The surface this binder covers is an aromatic loop and a neighboring helix lined with tyrosines and arginines, on a polysaccharide pyruvyl transferase domain-containing protein from Synechococcaceae. All structures and binding outcomes here are computed predictions, not measurements.

Target sequence: MHRDVMANPLFYIFGYYGSKNAGDEAFKLAFRSLLPSGSELRFLRPSELAGDRDLADLIRRRVEQGQARLIVGGGAIIGEPYFWEHLPAGTPFHIISADIGSRDFLLSRYQQSLGMARVSWIRSEADAELLSGLAPGAGPIQFLPDIVHSVRPLASTIARVSAMAPLDRSRALLERMAAHCENTVAPEQLRQKSMAIFLSDHYYDYRTIASSNVLEGIERNAADTLYLSRLRQALDEILQYYNLYFFSLSYWFNSIDVYVAYRLARFSRLAPFYNLVNRYLDPGEILDLMSYFDAAISMKFHGLVFPLSAGVPVMNLGSSKKNRDLAQQMGLLSVLPEEFTVPRFLQALKQVESPEYGTSLAETQRLAHEAILAAFATPGLWS

Starting 63-residue minibinder: DDEERLSELFFRILRRLYRISRRLRSSGNPENRPIIRIVDRIFEAVVRFAREMGNKYYYKRFS

Computed backbone of the complex, before any changes:
Amino acid sequence: MHRDVMANPLFYIFGYYGSKNAGDEAFKLAFRSLLPSGSELRFLRPSELAGDRDLADLIRRRVEQGQARLIVGGGAIIGEPYFWEHLPAGTPFHIISADIGSRDFLLSRYQQSLGMARVSWIRSEADAELLSGLAPGAGPIQFLPDIVHSVRPLASTIARVSAMAPLDRSRALLERMAAHCENTVAPEQLRQKSMAIFLSDHYYDYRTIASSNVLEGIERNAADTLYLSRLRQALDEILQYYNLYFFSLSYWFNSIDVYVAYRLARFSRLAPFYNLVNRYLDPGEILDLMSYFDAAISMKFHGLVFPLSAGVPVMNLGSSKKNRDLAQQMGLLSVLPEEFTVPRFLQALKQVESPEYGTSLAETQRLAHEAILAAFATPGLWS
Amino acid sequence: DDEERLSELFFRILRRLYRISRRLRSSGNPENRPIIRIVDRIFEAVVRFAREMGNKYYYKRFS
């Protein structure tokens, strides 16, 4: 066996890039930290090839000649028909940080996703197991934690913030966030603790609550209203202890996450104290900002990973399969929408604040990071 | 690109509807209730429309 390290290795990395989704964009940070130093990384959407035969042919030739490597991931992309049909034909790749995206299971779509994969690292244990049984001709399919666990806030930010008294930290956070929020609390009203909140317009798992008729739509709307009322009441309760910052990971119009925060805030007499982030923030900035927070709650998958990677205790509120798989994997507390009550939320939050919870999450996050580093150090991975 | 501009447009519309709803609610005037209901219904309609359009574009063609 021989390690051939080329000067400036070239990687074509296909994913949901350029979509104003900080969760998807976070994979760029992870790949830059994990791939060989000096590598040239080109992040593409497969749709960019649909209109550019010359680019698709160039990529195929470079991979065939050993001049480039092809990565597909991350995200919930397996089984998504539009994603795979535009990749360079007959070109091998590695799948990294993916899981099953399609609600409509169809074996041929899973096989299409896996067909040219030499290695598949799946961020869900259940999905890895399912896919292994369905694609016998594919290369190895293994569970690997989401690679965004490998990205950290800037060391200088961590050092600076850890030296601050609680109110100084809250003031510094307000100063960084004020231009990005719809509402901001006045400095004299700051709390000593701050909470990061990641909401989603898809806070129900559609595969669990699927409906195909008007009566089911009416019932779902009623359930949504009750849940949002309870969530608003819980958030209004914790405003006496926390400065609340509502983040939107998705700014693309199929998933405008901040609209859920607007729906909550418009019914609250305390709406001026809801700090509503009202513009896209890139994932490096969001991750760095996590250093200022004492706790987080999230309906979004990467809204769980960002706090974890920053050592911030976080609770899951999302009922999606990927959120539940991650919560089980990392040992996260969950308060799911279907069982949400104000007392249950407040009780869970007390556990989130416990030193034991923070220590346990730090350990599981460290193990995830070590597993990622070991996987990327595999001999011959890029041969 | 046009899809990014459209996303910005939907977000600006939703933000404006939120501000109007909040302003009307904060007045405390019960005569504003029918207007608030209309504003909030328009907000929800815009969200649904944006979601439907976004789903068609996001996974099918991105540029």
């Amino acid at each position: 066996m021989h390690r051939d390290v080329m000067a400036n290795p070239l990687f074509y990395i296909f994913g949901y890039y350029g979509s104003k989704n900080a969760g998807d964009e976070a994979f760029k940070l992870a790949f830059r930290s994990l791939l060989p130093s000096g590598s040239e990384l080109r992040f593409l959407r497969p749709s960019e090839l649909a209109g550019d035969r010359d680019l698709a042919d160039l990529i195929r030739r470079r991979v065939e000649q050993g001049q480039a490597r092809l990565i597909v991931g991350g995200g919930a992309i397996i089984g998504e028909p539009y994603f795979w049909e535009h990749l360079p034909a007959g070109t091998p790749f590695h799948i990294i940080s993916a899981d099953i995206g399609s609600r409509d299971f169809l074996l041929s779509r899973y096989q299409q996703s896996l067909g040219m994969a030499r290695v598949s690292w799946i961020r869900s244990e259940a999905d890895a197991e399912l896919l292994s049984g369905l694609a016998p001709g594919a290369g190895p399919i293994q569970f690997l934690p989401d690679i965004v666990h490998s990205v950290r806030p800037l060391a200088s930010t961590i050092a600076r913030v850890s030296a601050m008294a609680p109110l100084d930290r809250s003031r510094a956070l307000l100063e960084r966030m004020a231009a990005h929020c719809e509402n901001t609390v006045a400095p004299e009203q700051l709390r000593q603790k701050s909470m990061a909140i990641f909401l989603s317009d898809h806070y129900y798992d559609y595969r669990t609550i699927a409906s195909s008729n008007v009566l089911e739509g009416i019932e779902r709307n009623a359930a949504d209203t009750l849940y949002l009322s309870r969530l608003r009441q819980a958030l209004d309760e914790i405003l006496q202890y926390y400065n609340l910052y509502f983040f939107s990971l998705s700014y693309w119009f199929n998933s405008i996450d901040v609209y859920v925060a607007y729906r909550l805030a418009r019914f609250s007499r305390l709406a001026p104290f809801y700090n509503l982030v009202n513009r896209y923030l890139d994932p490096g900035e969001i991750l760095d900002l996590m250093s200022y927070f004492d706790a987080a709650i999230s309906m979004k998958f990467h809204g769980l990973v960002f706090p974890l990677s920053a050592g911030v205790p976080v609770m899951n509120l999302g009922s999606s399969k990927k959120n539940r798989d991650l919560a089980q994997q990392m040992g996260l507390l969950s308060v799911l929408p279907e069982e949400f009550t104000v007392p249950r939320f407040l009780q869970a939050l007390k556990q989130v604040e416990s030193p034991e919870y923070g220590t346990s999450l730090a350990e599981t996050q460290r193990l995830a990071h070590e597993a990622i580093l070991a996987a990327f150090a595999t001999p011959g991975l890029w041969s | 690109d046009d899809e990014e501009r459209l996303s910005e447009l939907f977000f600006r519309i939703l933000r404006r509807l939120y501000r109007i709803s909040r302003r009307l609610r904060s007045s405390g005037n019960p005569e504003n209730r029918p207007i608030i209901r209309i504003v909030d219904r328009i907000f929800e309609a815009v969200v649904r429309f944006a979601r439907e359009m976004g789903n068609k574009y996001y996974y099918k063609r991105f540029s």

The binder engages through two helices and a tail. Each candidate is compared with the incumbent, the best design so far, and its mutations carry forward only if it takes over.

The first candidate puts lysine in place of Tyr58, a tail residue resting on the target's Trp252 and Asn254. The call for predicted binding is flat. The lysine finds no steady partner, suggesting that the ring's contacts matter little at this stage.

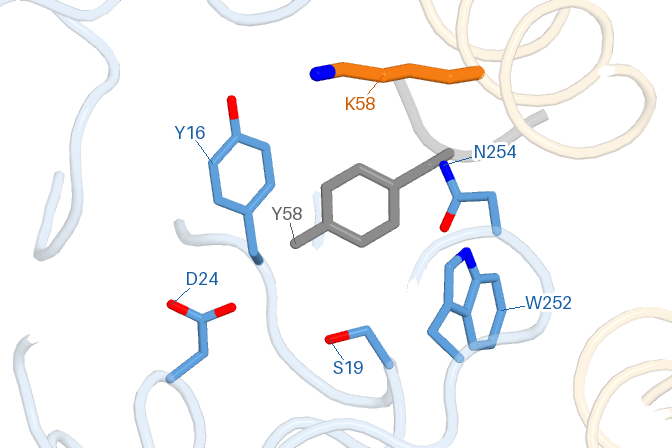
Lysine (orange) in place of Tyr58 (gray), with target residues including Trp252 and Asn254 (blue). Only one of the repeated predictions is pictured each time, with dashes for its possible hydrogen bonds; the text follows the consensus of the predictions, so the two can differ.

Next comes tyrosine in place of Phe62, which touches target Ser19 and Arg45. If this mutation were made, binding would probably be untouched. Tyrosine keeps Arg45, reaches target Tyr16 and hydrogen-bonds to Ser19, perhaps only repaying the cost of shedding water.

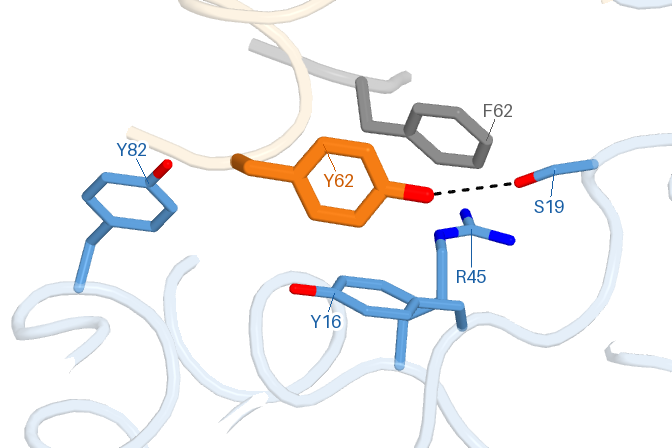
Tyrosine in place of Phe62, with target Tyr16, Ser19 and Arg45.

Asparagine in place of Ser7 alters a first-helix residue that touches target Phe253 and hydrogen-bonds to its backbone. Taken on its own, it appears to favor predicted binding, and this candidate becomes the incumbent. Asn7 bonds to the backbones of both Tyr251 and Phe253 and touches Trp252, so the longer amide likely grips the target loop more fully.

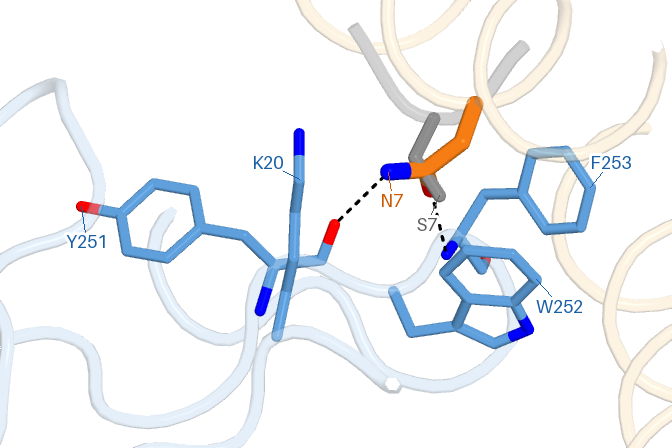
Asparagine in place of Ser7, with target Tyr251, Trp252 and Phe253.

Glutamine in place of Ala50 comes with glycine in place of Arg61. Ala50, on the second helix, only grazes the aromatic loop; Arg61, in the tail, contacts target Gly18, Arg45, Ser47 and Trp252. The pair increases predicted affinity and is kept. The pose shifts, and Gln50 nestles against target Phe253, Ile256 and Tyr259, hydrogen-bonding to the last. Filling that space may help, as may removing a positive charge beside Arg45.

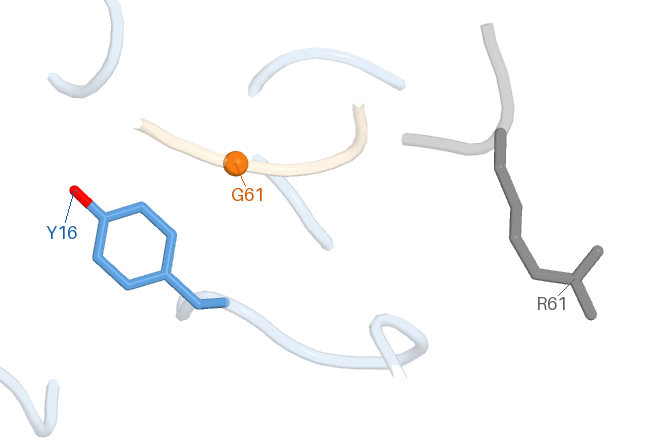
Glycine in place of Arg61, with target Tyr16.

On the second helix, lysine in place of Arg51 joins arginine in place of Glu52. Arg51 forms a salt bridge with target Asp201, while Glu52 has no steady partner. In summary, a predicted setback. Lys51 keeps the bridge and Arg52 stays free, so local contacts offer little explanation.

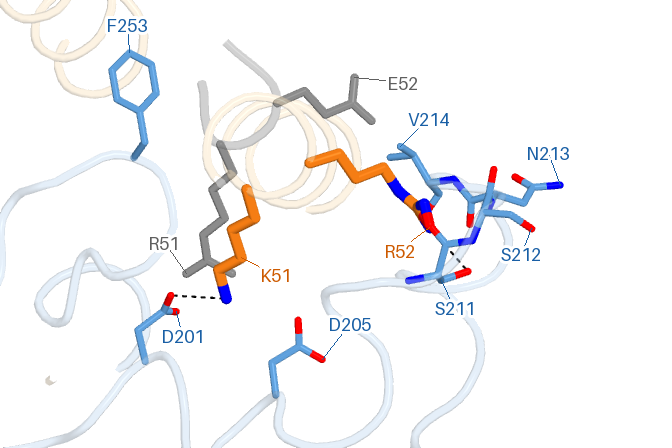
Lysine in place of Arg51 and arginine in place of Glu52, with target Asp201, Asp205 and Phe253.

Arginine in place of the unengaged Glu52 returns, with glutamate in place of Arg15, which leans on target Glu182 from the first helix. The call is that predicted binding is down. In a shifted pose, Glu15 hydrogen-bonds to target Asn278 but sits near the like-charged Glu182. Either charge reversal could be responsible.

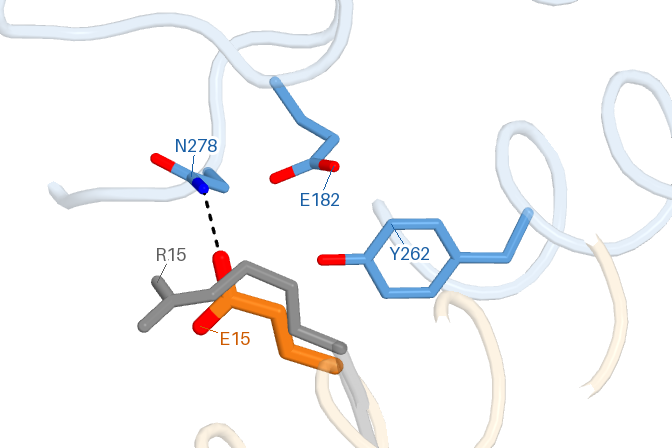
Glutamate in place of Arg15, with target Glu182, Tyr262 and Asn278.

Another candidate combines glutamate in place of Arg15 with lysines in place of Arg19 and Arg51. The first two arginines touch target Glu182, and the third pairs with Asp201. Binding would be expected to stay about the same. Both lysines preserve their salt bridges. Glu15 is tolerated in this company, which casts some suspicion on Arg52 in the preceding losses.

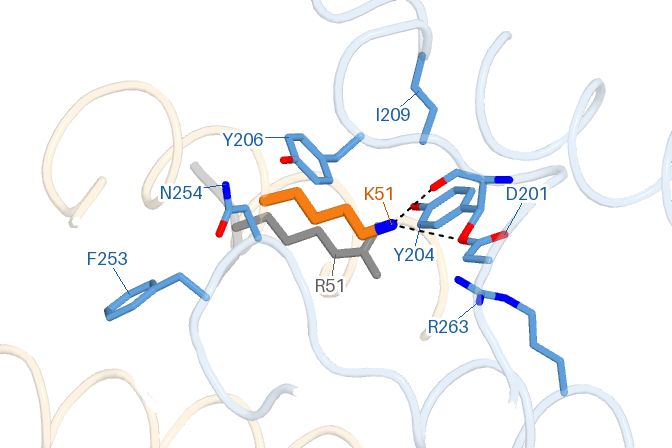
Lysine in place of Arg51, with target Asp201, Tyr204 and Tyr206.

Aspartate in place of Asn55 accompanies arginine in place of Tyr58. Asn55 hydrogen-bonds to target Asn254, and Tyr58 now rests on Phe253 with a backbone bond to Trp252. Together, they appear to disfavor modelled binding. Asp55 keeps its bond, but Arg58 merely touches Trp252, possibly loosening the hold on the loop.

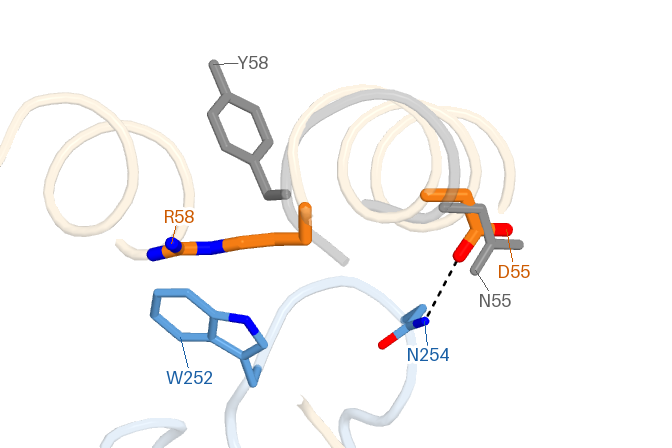
Arginine in place of Tyr58 and aspartate in place of Asn55, with target Trp252 and Asn254.

Next, arginine in place of Glu4, which touches target Trp252, joins lysine in place of Arg51, the partner of target Asp201. The combination decreases predicted affinity. Both contacts survive, leaving the cause unclear, though the binder's Lys60 loses its hold on target Gly18 and Ser19.

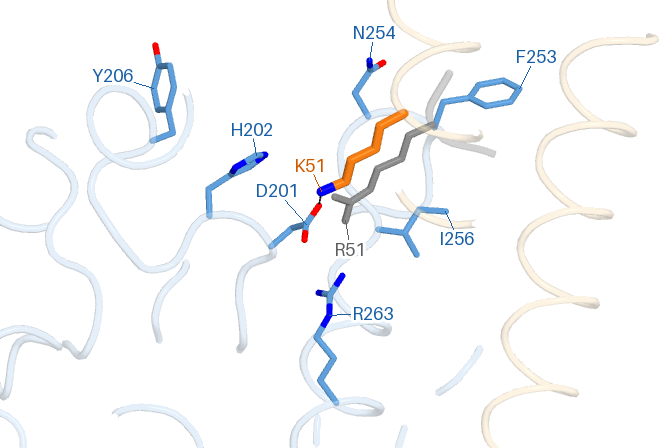
Lysine in place of Arg51, with target Asp201 and Asn254.

Tyrosine in place of Phe10 is paired with glutamine in place of Glu44. Phe10 lies against target Phe253, while Glu44, on the second helix, forms salt bridges with target Arg263 and Arg266. In summary, a large predicted setback. No reliable bound arrangement emerges, so there are no contacts to interpret. Losing the charge or burying a hydroxyl are both plausible costs.

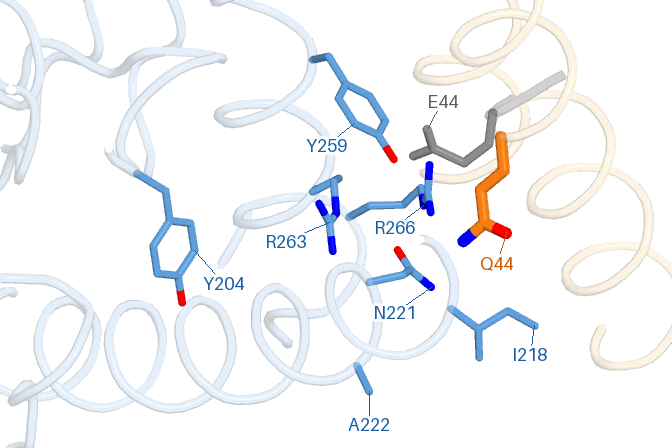
Glutamine in place of Glu44, with target Ile218, Arg263 and Arg266.

Lysine in place of that bridging Glu44 comes with phenylalanine in place of Tyr18, which lies along the target helix and hydrogen-bonds to Asn183. The call for predicted binding is down. The pose shifts, Phe18 keeps most of the packing without the hydrogen bond, and Lys44 faces target Arg266. Trading two salt bridges for repulsion likely contributes, though the missing hydroxyl may too.

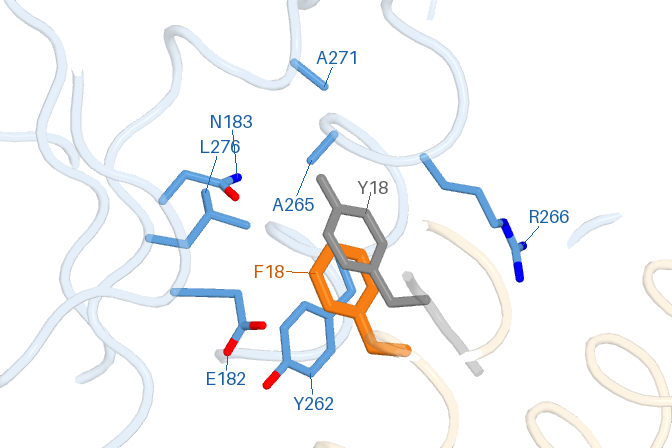
Phenylalanine in place of Tyr18, with target Asn183, Tyr262 and Leu276.

The next candidate has lysine in place of Arg41, which skims target Ile218, Glu219 and Ala222, and alanine in place of the partnerless Glu52. Binding would be expected to suffer. Neither new residue holds the target, so their contacts do not explain this, although Glu52's charge is again missing.

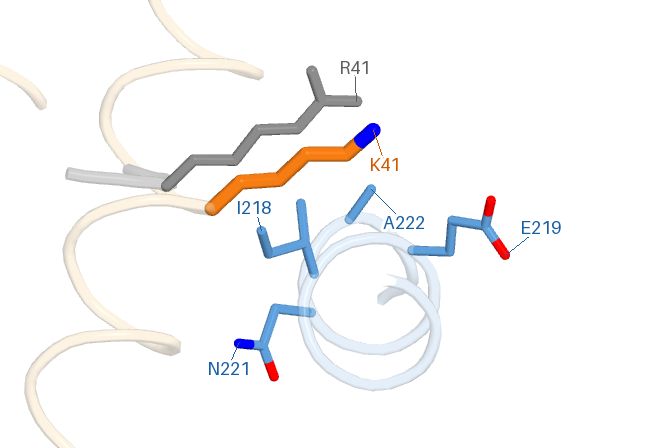
Lysine in place of Arg41, with target Ile218, Glu219 and Ala222.

Valine in place of Leu14, leucine in place of Arg41 and lysine in place of Arg51 arrive together. On the target, Leu14 touches Tyr259, Arg41 skims the Glu219 region and Arg51 pairs with Asp201. As a set, they appear to favor predicted binding, giving a new incumbent. Val14 and Lys51 retain those partners, Leu41 has no steady one, and binder Phe43 moves from target Tyr259 to Arg266. Subtle repacking may be responsible, but no single mutation can claim credit.

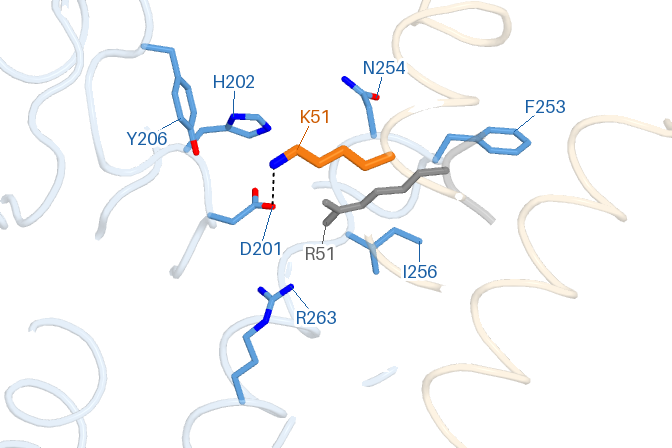
Lysine in place of Arg51, with target Asp201, Asn254 and Arg263.

Phenylalanine in place of Gln50 changes a residue that touches target Phe253 and hydrogen-bonds to Tyr259. This mutation decreases predicted affinity. The ring cannot make the bond and only brushes Phe253, suggesting that a flexible amide suits this spot better than aromatic bulk.

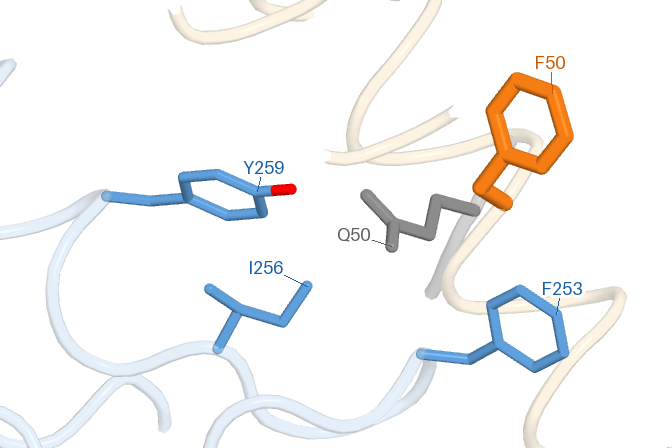
Phenylalanine in place of Gln50, with target Phe253, Ile256 and Tyr259.

Leucine in place of Phe11 comes with aspartate in place of Arg48. Phe11 sits among target Tyr251, Ile256, Val258, Tyr259 and Asn278; Arg48 has no lasting contact. In summary, a predicted improvement, and both are kept. Leu11 retains Tyr251, Ile256 and Tyr259, and Asp48 reaches target Ile218. Leucine may fit more easily, or added negative charge may suit the target's arginines.

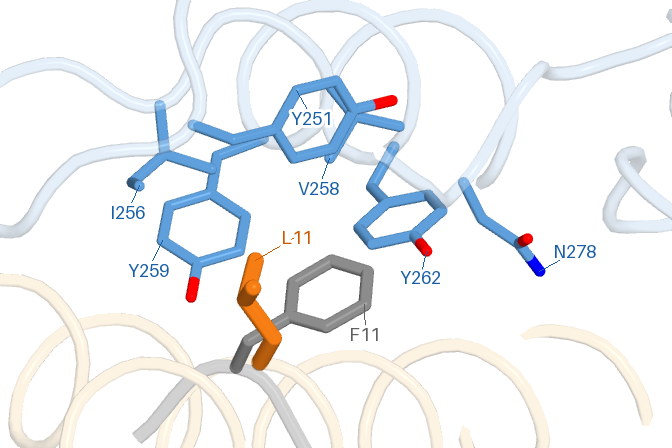
Leucine in place of Phe11, with target Tyr251, Ile256 and Tyr259.

Arginine in place of Leu41 joins methionine in place of Glu44 and leucine in place of Phe62. On the target, Leu41 now touches Glu219, Glu44 bridges Arg263 and Arg266, and Phe62 rests on Trp252 and Asn254. The call is that predicted binding is sharply down. Met44 touches only Arg263, while Arg41 and Leu62 disengage. The lost salt bridges are a likely cause, though not an isolated one.

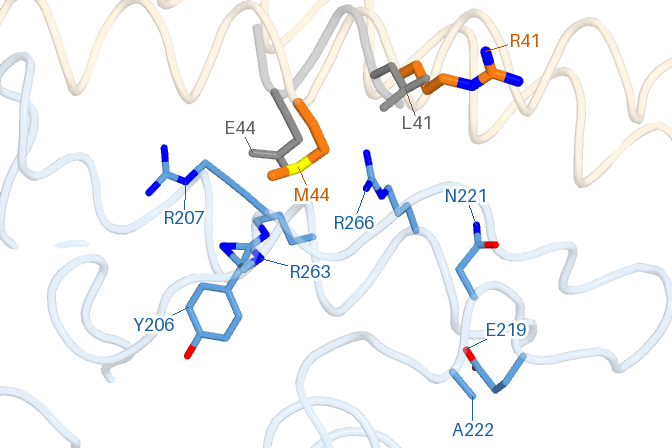
Methionine in place of Glu44 and arginine in place of Leu41, with target Glu219, Arg263 and Arg266.

The best design overall carries Asn7, Leu11, Val14, Leu41, Asp48, Gln50, Lys51 and Gly61. Its interface is confidently modelled, and it is predicted to bind far better than the start.

Final sequence: DDEERLNELFLRIVRRLYRISRRLRSSGNPENRPIIRIVDLIFEAVVDFQKEMGNKYYYKGFS

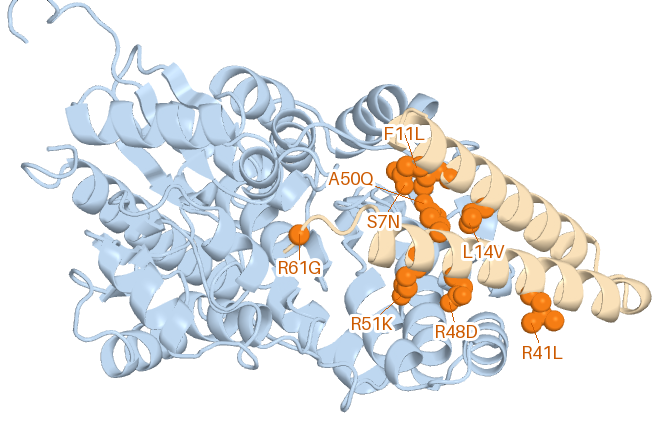
The final complex, with the target pale blue, the binder pale orange and mutated side chains as orange spheres.

The predictions favor a binder that holds the target's Tyr251 to Phe253 loop with an amide at position 7 and nonpolar side chains at 6, 10 and 11. Against the target helix, they favor glutamine at 50, bonded to Tyr259, with an aromatic ring retained at 18 and glutamate at 44 facing Arg263 and Arg266. Position 51 accepts lysine or arginine in suitable company. They discourage phenylalanine at 50 and replacing Glu44 or Glu52, although both glutamates are only ever changed alongside other residues.